# Substitutions in a nanobody against an AraC/XylS family regulator

The target is an AraC/XylS family transcriptional regulator from Enterobacteriaceae, possibly a single domain of it.

Target sequence: MRARCSSSGSRICPAQVRQLIMLSPAQAWSVSRVAKMLFLGESTLRRRLQQESQSFRQIVEEVRMAHALGQLQTTSRPIGEIAQNSGYQSGSRFTARFRQHYGLLPKHVR

Starting nanobody, numbered sequentially along the chain: QVQLQESGGGLVQAGGSLRLSCAVSGITDSNYLSYWYRQAPGKQRELVAIIGSEIHDFYADSAKGRFTISRDNTKNTVYLQMDNLKPEDTAVYYCNAEDRGRRYWGQGTQVTVSS

In silico complex, binder last:
Amino acid sequence: MRARCSSSGSRICPAQVRQLIMLSPAQAWSVSRVAKMLFLGESTLRRRLQQESQSFRQIVEEVRMAHALGQLQTTSRPIGEIAQNSGYQSGSRFTARFRQHYGLLPKHVR
Amino acid sequence: QVQLQESGGGLVQAGGSLRLSCAVSGITDSNYLSYWYRQAPGKQRELVAIIGSEIHDFYADSAKGRFTISRDNTKNTVYLQMDNLKPEDTAVYYCNAEDRGRRYWGQGTQVTVSS
Repeated sequence: MRARCSSSGSRICPAQVRQLIMLSPAQAWSVSRVAKMLFLGESTLRRRLQQESQSFRQIVEEVRMAHALGQLQTTSRPIGEIAQNSGYQSGSRFTARFRQHYGLLPKHVR
Repeated sequence: QVQLQESGGGLVQAGGSLRLSCAVSGITDSNYLSYWYRQAPGKQRELVAIIGSEIHDFYADSAKGRFTISRDNTKNTVYLQMDNLKPEDTAVYYCNAEDRGRRYWGQGTQVTVSS
């Protein structure tokens, strides 16, 4: 049985990192910041994520994209505003990453 | 200057409850994250819960379903409600806050859960 995120140990898993990013998806997240929050070294955090075949950048993007999708489907906010609230400074970059992630343009999921 | 002061620790029997308080002063960032950590004897300090300005809170797996973090902005106080306490919850509990990239710690409050 593969190791999973559990309540019983100091084992760090991608789900814990995802939950931390979800606190404020648009903030400037870094491995260093999350490592400090978890009382770990940066290399230790990177190694534990790699053991689950995950990278920090992938997790941040996953959280930001899910946040953006939620806002697109539950609000009428302009897409540019949703991009900014999801941590993207450029609407065109947001749209490109969103399409890469979901296979659809932001306007098409409303 | 940022200052944090914990209170509310004590001795409690297993199955009991405690509410910890962290009085926060000197914070300038209205969107700061507040944290509870704990450290049992001979163990590394570990994250318990985080509250931010958003609707999402973070709980370590050991705290989920038993502990609740909350904030009273009128009192600048962060709380940790701990229910159904177990001997494994025995530790010094610390609050912590981040303001403009710097982390500040309180002195800690002892929680002891007897079996």

All structures and effects on binding described here are a prediction model's estimates, and none has been measured.

## Glu54Gly

The first mutant carries Glu54Gly in the binder's CDR2, where the glutamate packs against Leu23 on a target helix. Our model estimates that the substitution boosts binding, so it is kept. Gly54 only grazes Leu23, but the binder's His56 now packs against the target's Met22. Removing a charge from beside a hydrophobic side chain may help, as may the backbone freedom of glycine.

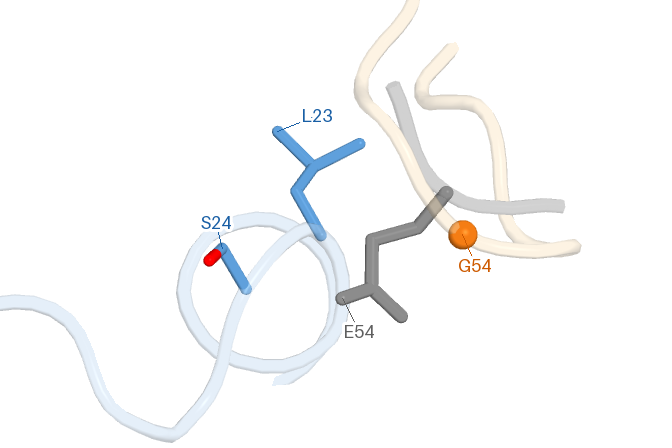
Glu54Gly near the target's Leu23 and Ser24, with the old side chain in gray, the new one in orange and target residues in blue. Each close-up shows one of several predicted models, with close polar atoms joined by dashes; some don't hold up in repeat predictions, and the text doesn't count them.

## Arg103Lys

Arg103, in the binder's CDR3, hydrogen-bonds to the backbone of the target's Lys36. When Arg103Lys is evaluated, predicted binding suffers, and arginine stays. The lysine loses the hydrogen bond and merely brushes the target's Met37. Since both residues are positive, the difference probably lies in arginine's reach and flat guanidinium group.

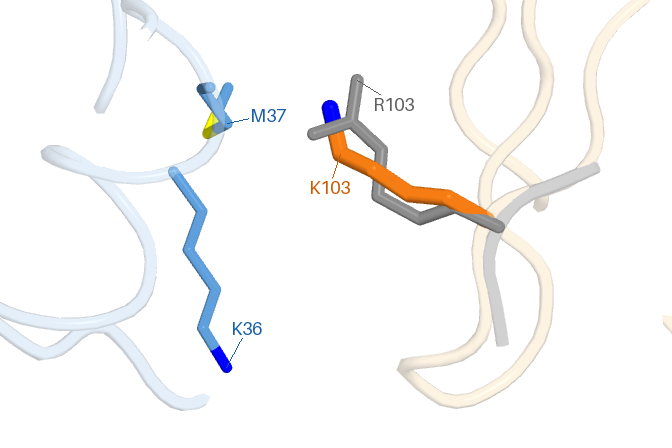
Arg103Lys beside the target's Lys36 and Met37.

## Arg103Leu

Arg103Leu replaces the same hydrogen-bonding arginine with a branched hydrocarbon. Per the model, this probably impairs recognition severely, and it is dropped. The binder can no longer be placed with confidence. Leucine is shorter, and its side chain has no donor to offer the target's backbone, which may be part of the reason.

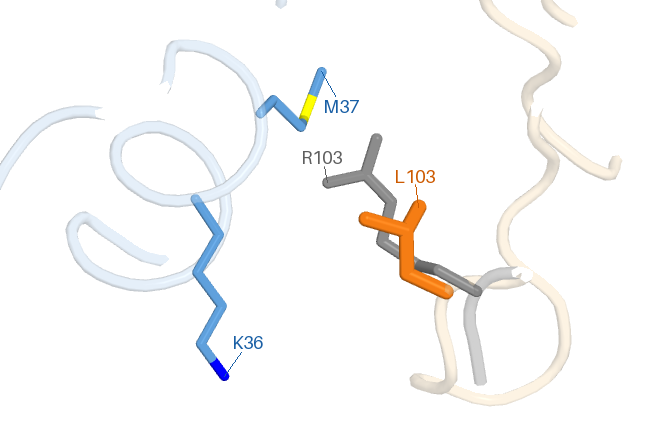
Arg103Leu with the target's Lys36 and Met37.

## Phe58Met

The binder's Phe58, in CDR2, lies against the target's helical residues Gln16, Gln19, Leu20 and Leu23. Phe58Met probably leaves the modelled binder holding on far less tightly, so the ring stays. No reliable binding arrangement emerges. Methionine is hydrophobic too, but a flexible chain presumably covers this helix face less well than a rigid ring.

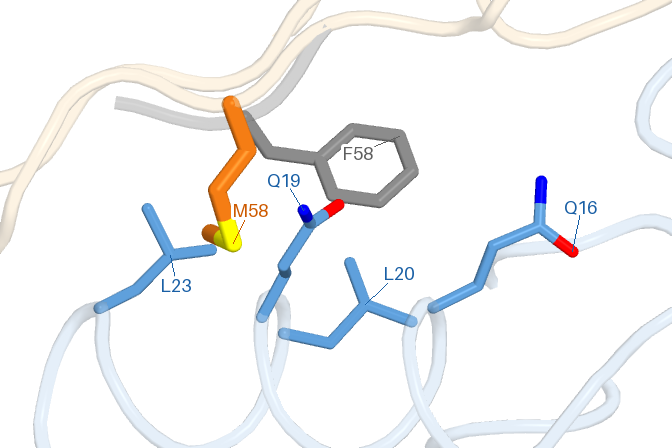
Phe58Met superposed on the earlier design's pose, with the target's Gln16, Gln19, Leu20 and Leu23.

## Ile50Phe, Gly52Trp and His56Ile

These substitutions all fall in the binder's CDR2, where Ile50 packs on the target's Leu23, Gly52 skims it, and His56 rests on the target's Met22. The model estimates that together they greatly diminish binding, and none is kept. The complex becomes uncertain. The new aromatic rings could overcrowd Leu23, although no single substitution can be blamed.

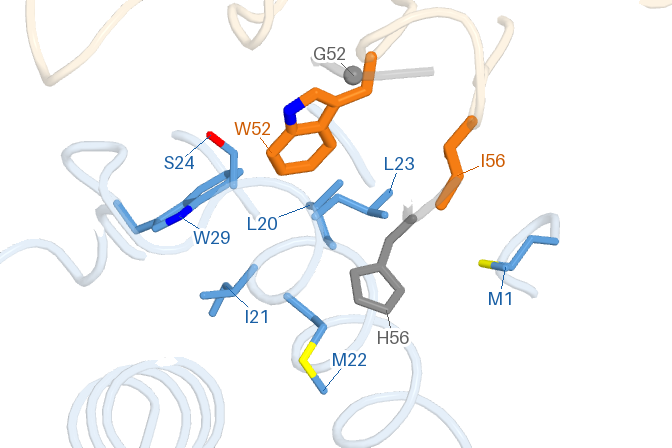
Gly52Trp and His56Ile amid target residues including Leu20, Met22, Leu23 and Trp29.

## Leu33Phe

Leu33, in the binder's CDR1, makes only glancing contact with the target's Leu23, Gln27 and Arg33. On evaluation, Leu33Phe helps predicted binding, and the mutant becomes the best design so far. The ring packs against the target's Leu23, Ser24, Gln27, Trp29 and Met37. It seems to fill a space that leucine leaves open, where a target loop meets the flanking helices.

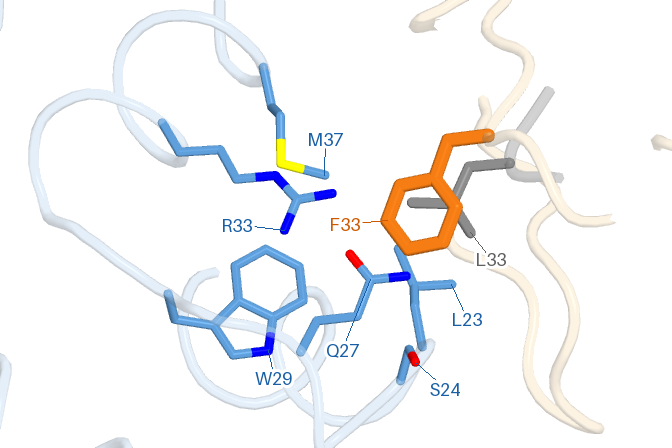
Leu33Phe among the target's Leu23, Ser24, Gln27, Trp29, Arg33 and Met37.

## Glu98Gln

The binder's Glu98, in CDR3, forms a salt bridge with Arg33 on a target helix. According to the model, Glu98Gln probably weakens recognition sharply, so the glutamate is retained. The mutant finds no convincing position on the target. Glutamine has nearly the same shape, which points to the negative charge as the important feature.

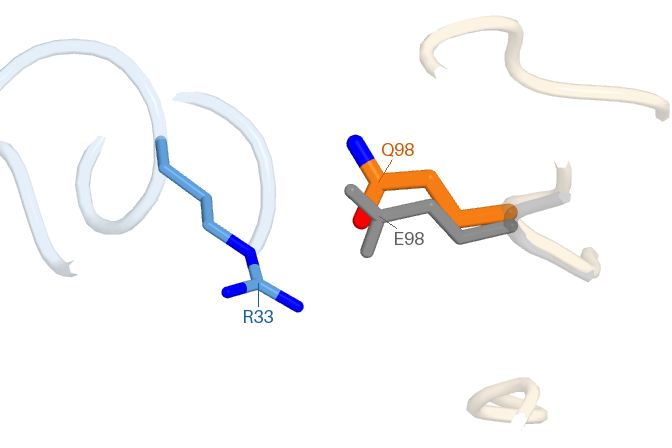
Glu98Gln superposed on the earlier design's pose, beside the target's Arg33.

## Tyr35Asp, His56Phe and Asp57Tyr

The binder's Tyr35, in CDR1, packs on the target's Met37, while in CDR2 His56 contacts the target's Met22 and Asp57 grazes its Leu23. With all three replaced, the binder is expected to bind much less tightly, and the set is discarded.

It now docks differently, with Asp35 forming a salt bridge to the target's Arg33 and neither new ring making steady contact. Losing the packing on Met37 may contribute, but the effects cannot be separated.

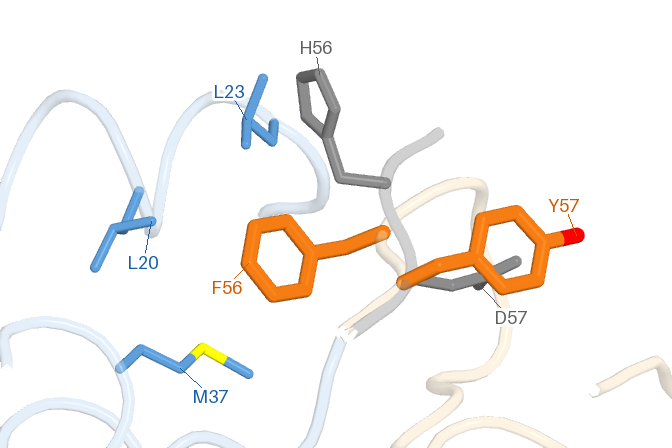
Asp57Tyr and His56Phe, with the earlier binder superposed on the mutant's pose, near the target's Leu20, Leu23 and Met37.

## Glu98Ser

Glu98Ser puts a small hydroxyl side chain in place of the binder's salt bridge to the target's Arg33. Our model estimates a steep fall in binding, and Glu98 stays. The mutant cannot be docked reliably. Serine lacks both the charge and the reach that the pairing seems to need.

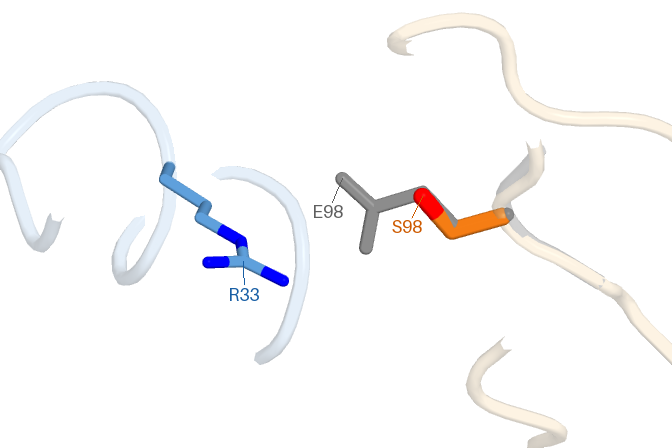
Glu98Ser superposed on the earlier design's pose, with the target's Arg33.

## Arg103Leu in the Phe33 background

Arg103Leu is now made in the binder carrying Phe33, where the arginine still hydrogen-bonds to the backbone of the target's Lys36. The evaluation shows predicted binding badly hurt, and the substitution is dropped. Leu103 makes no lasting contact with the target, so it apparently offers nothing in exchange for the lost bond.

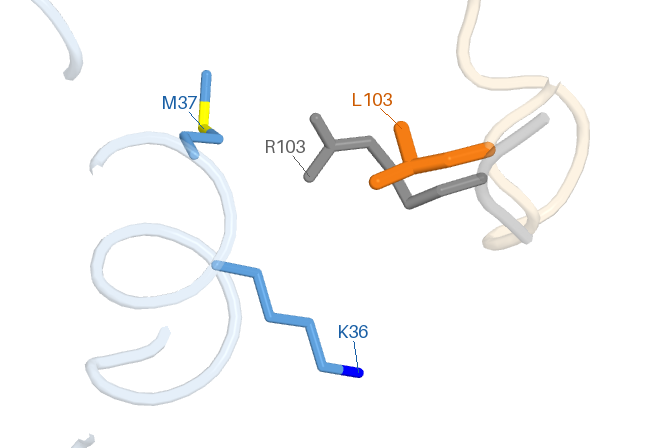
Arg103Leu in the Phe33 binder, near the target's Lys36 and Met37.

## Phe33Trp, Gly52Ser and Phe58Tyr

The binder's Phe33 sits among the target's Leu23, Ser24, Gln27, Trp29 and Met37. Gly52 has no steady partner, and Phe58 covers the target helix from Gln16 to Leu23. Per the model, substituting all three probably enhances recognition, giving a new best design so far.

Trp33 keeps the phenylalanine's packing except with Gln27, and Ser52 lightly touches Leu23. Tyr58 keeps its helix contacts and adds a hydrogen bond to Gln16, while the binder's His56 leaves the target's Met22. The larger ring and the new hydrogen bond are both plausible contributors, but neither is tested alone.

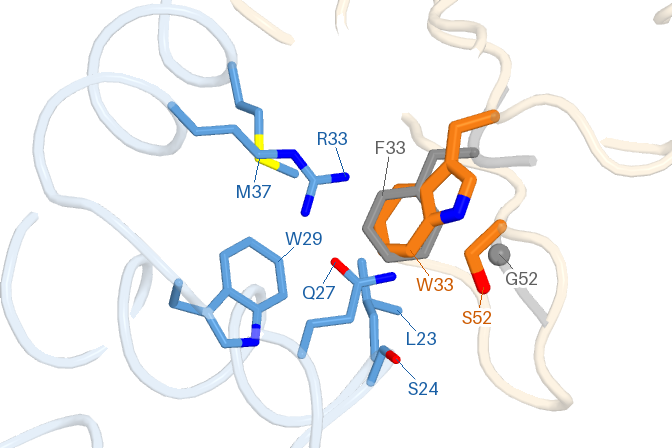
Phe33Trp and Gly52Ser with the target's Leu23, Ser24, Gln27, Trp29, Arg33 and Met37.

## Trp33Leu, Glu98Phe and Arg103Asp

At this point the binder's Trp33 packs on the target's Leu23, Ser24, Trp29 and Met37, Glu98 pairs with the target's Arg33, and Arg103 only brushes Lys36 and Met37. These substitutions probably leave the modelled complex far weaker, and none is carried forward.

The binder's Leu33 retains only Trp29, Phe98 packs on the target's Gln27 and Arg33, and Asp103 forms salt bridges with the target's Arg33 and Lys36. In the binder's framework, Tyr37 loses its hydrogen bond to the target's Met37 backbone, and Trp105 leaves the target's Phe39. The new charge pairs apparently cannot offset these losses.

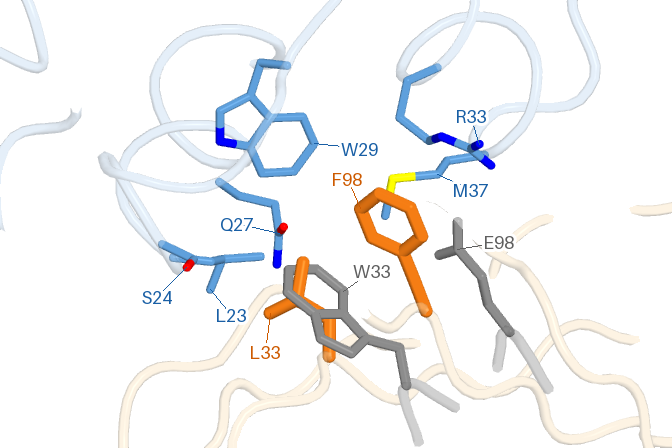
Trp33Leu and Glu98Phe with the target's Leu23, Ser24, Gln27, Trp29, Arg33 and Met37.

## Arg103Phe

Arg103Phe places a ring where the binder's arginine lightly touches the target's Lys36 and Met37. The model estimates that binding is essentially unchanged, so the best design so far keeps arginine.

Phe103 packs on both residues, while the binder's Tyr37 loses its packing on the target's Phe39, and the two effects may cancel. Positive charge looks dispensable here. A flat group, which arginine and phenylalanine share, may matter more, though lysine and leucine are tested only in earlier backgrounds.

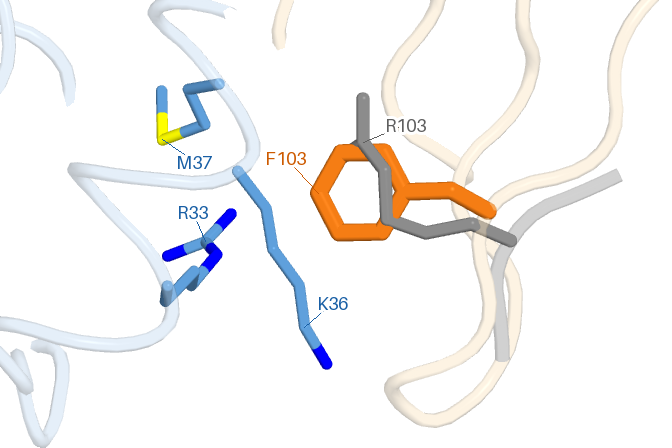
Arg103Phe near the target's Arg33, Lys36 and Met37.

## Ile50Val, Tyr58Phe and Glu98Gln

This mutant shortens the binder's Ile50, which packs on the target's Leu23. It also removes Tyr58's hydrogen bond to the target's Gln16 and neutralizes Glu98 opposite the target's Arg33. Evaluated together, the substitutions hurt predicted binding greatly and are set aside. No dependable complex is found. Glu98Gln does comparable damage alone in an earlier design, so we learn little about the other two.

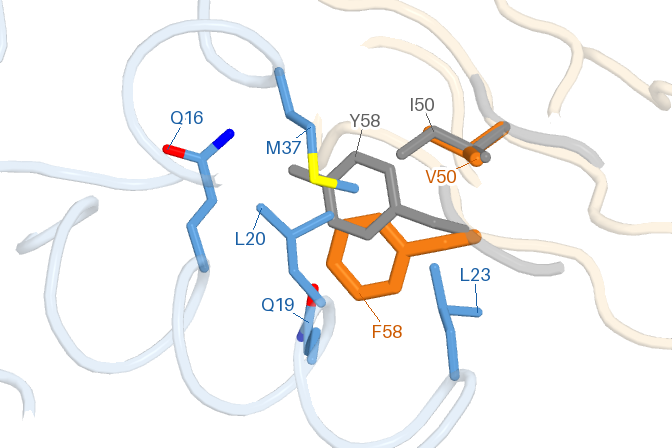
Tyr58Phe and Ile50Val superposed on the earlier design's pose, with the target's Gln16, Gln19, Leu20, Leu23 and Met37.

## Ile50Leu

Ile50Leu moves the branch point of the binder side chain that packs on the target's Leu23. Per the model, recognition probably stays intact, and without a clear gain Ile50 remains. Leucine makes the same contact, and the binder's Arg103 now packs on the target's Met37. Either aliphatic shape seems to serve.

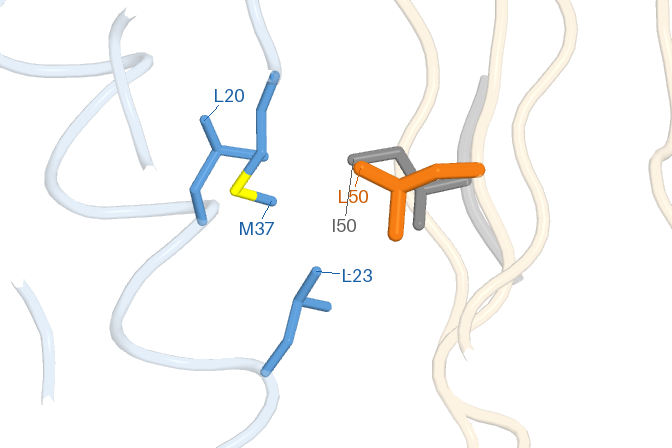
Ile50Leu with the target's Leu20, Leu23 and Met37.

## Tyr59Ile

The binder's Tyr59, in CDR2, makes marginal contact with the target's Gln19. Tyr59Ile is expected to leave it binding about as tightly, and is not adopted. Ile59 has no steady target partner, while the binder's Trp33 picks up the target's Gln27. Position 59 probably contributes little to the interface.

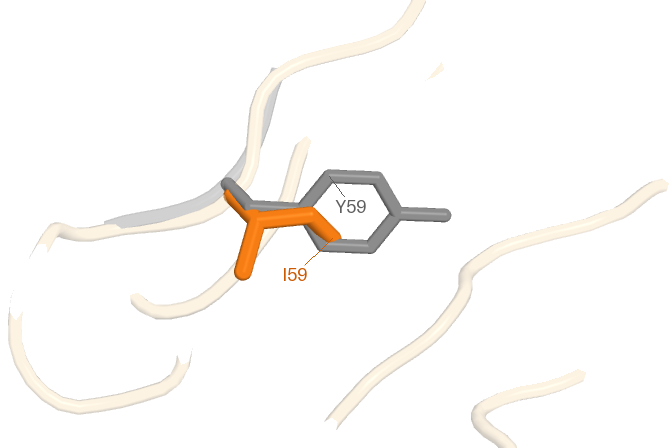
Tyr59Ile, with no target residue close enough to be drawn.

## Tyr58Thr

The binder's Tyr58 hydrogen-bonds to the target's Gln16 and packs along Gln16, Gln19, Leu20 and Leu23. Our model estimates that Tyr58Thr greatly diminishes binding, so tyrosine stays. The binder shifts to another pose, with Thr58 against the target's Met37. Threonine keeps a hydroxyl but, like methionine, lacks the ring that appears to seat the binder on this helix.

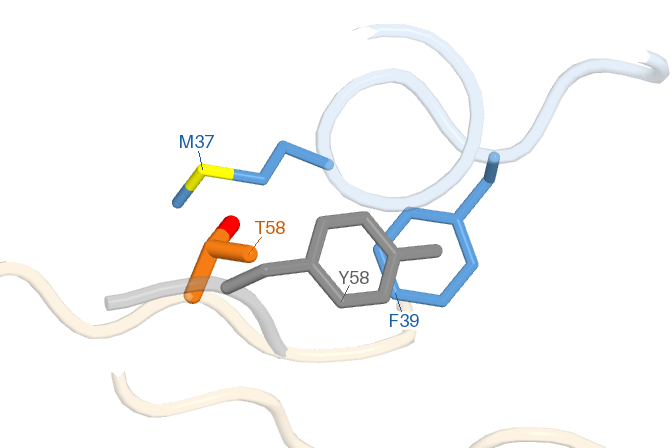
Tyr58Thr, with the earlier binder superposed on the mutant's pose, near the target's Met37 and Phe39.

## Arg103Glu

Arg103Glu reverses the binder's charge at its light contact with the target's Lys36 and Met37. In the evaluation this hurts predicted binding severely, and it is not kept. Glu103 forms a salt bridge with Lys36, but in a different pose. The attraction may draw the binder away from its better packing, though the contacts do not establish this.

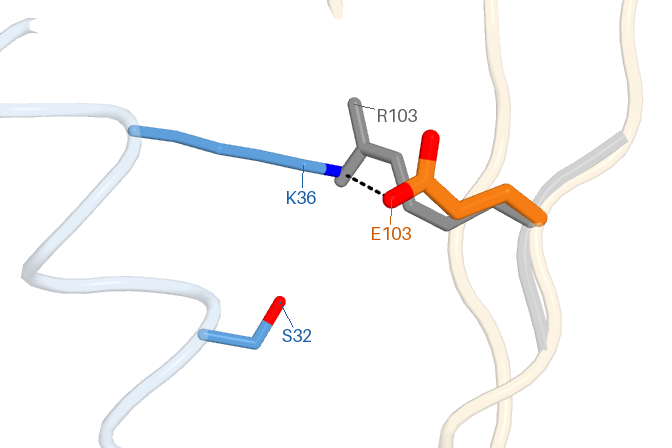
Arg103Glu, with the earlier binder superposed on the mutant's pose, beside the target's Ser32 and Lys36.

## Glu98Arg

Glu98Arg makes the binder's salt-bridge partner for the target's Arg33 positive. Per the model, it probably impairs recognition drastically, and the glutamate stays. No trustworthy placement results, as one might expect when an attractive pair gives way to like charges.

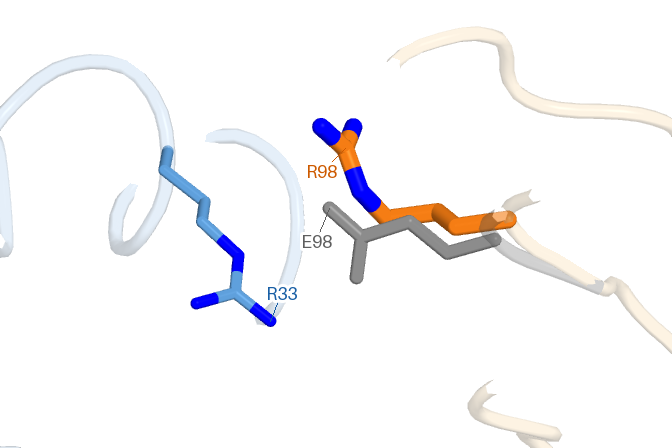
Glu98Arg superposed on the earlier design's pose, with the target's Arg33.

## The resulting design

The best design overall carries Leu33Trp, Gly52Ser, Glu54Gly and Phe58Tyr. It is predicted to bind far better than the starting nanobody, with a confidently modelled interface.

Final sequence: QVQLQESGGGLVQAGGSLRLSCAVSGITDSNYWSYWYRQAPGKQRELVAIISSGIHDYYADSAKGRFTISRDNTKNTVYLQMDNLKPEDTAVYYCNAEDRGRRYWGQGTQVTVSS

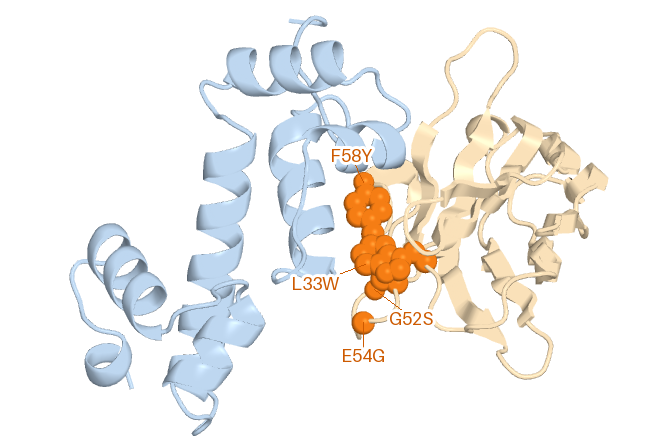
The whole final complex, with the target in pale blue, the binder in pale orange and side chains that differ from the start as orange spheres.

## What this target wants from a binder

The predictions favor aromatic packing together with a well-placed negative charge. Binder position 33 prefers a large ring against the target's Leu23, Ser24, Trp29 and Met37. Position 58 needs phenylalanine or tyrosine along the target helix from Gln16 to Leu23, with tyrosine adding a hydrogen bond. Position 98 needs glutamate opposite the target's Arg33.

Around the target's Leu23, the model accepts isoleucine or leucine at binder position 50 and prefers glycine to glutamate at 54. His56 also packs there in the final design. The binder's Tyr35 and Tyr37 cover the target's Met37, and Tyr37 hydrogen-bonds to the backbone of Lys36 and Met37. Tyr37, Arg45 and Trp105 of the framework pack on the target's Phe39. None of these supporting residues from His56 onward in this account is varied alone, so their importance is inferred from contacts.

The predictions argue against removing the charge at binder position 98 or the ring at 58, and more tentatively against crowding CDR2 with added bulk. At 103 they accept arginine or phenylalanine and disfavor lysine, leucine and glutamate. Every mutant that forms a new salt bridge is predicted to bind far worse, so preserving the existing pose and packing looks a better bet than adding charge pairs.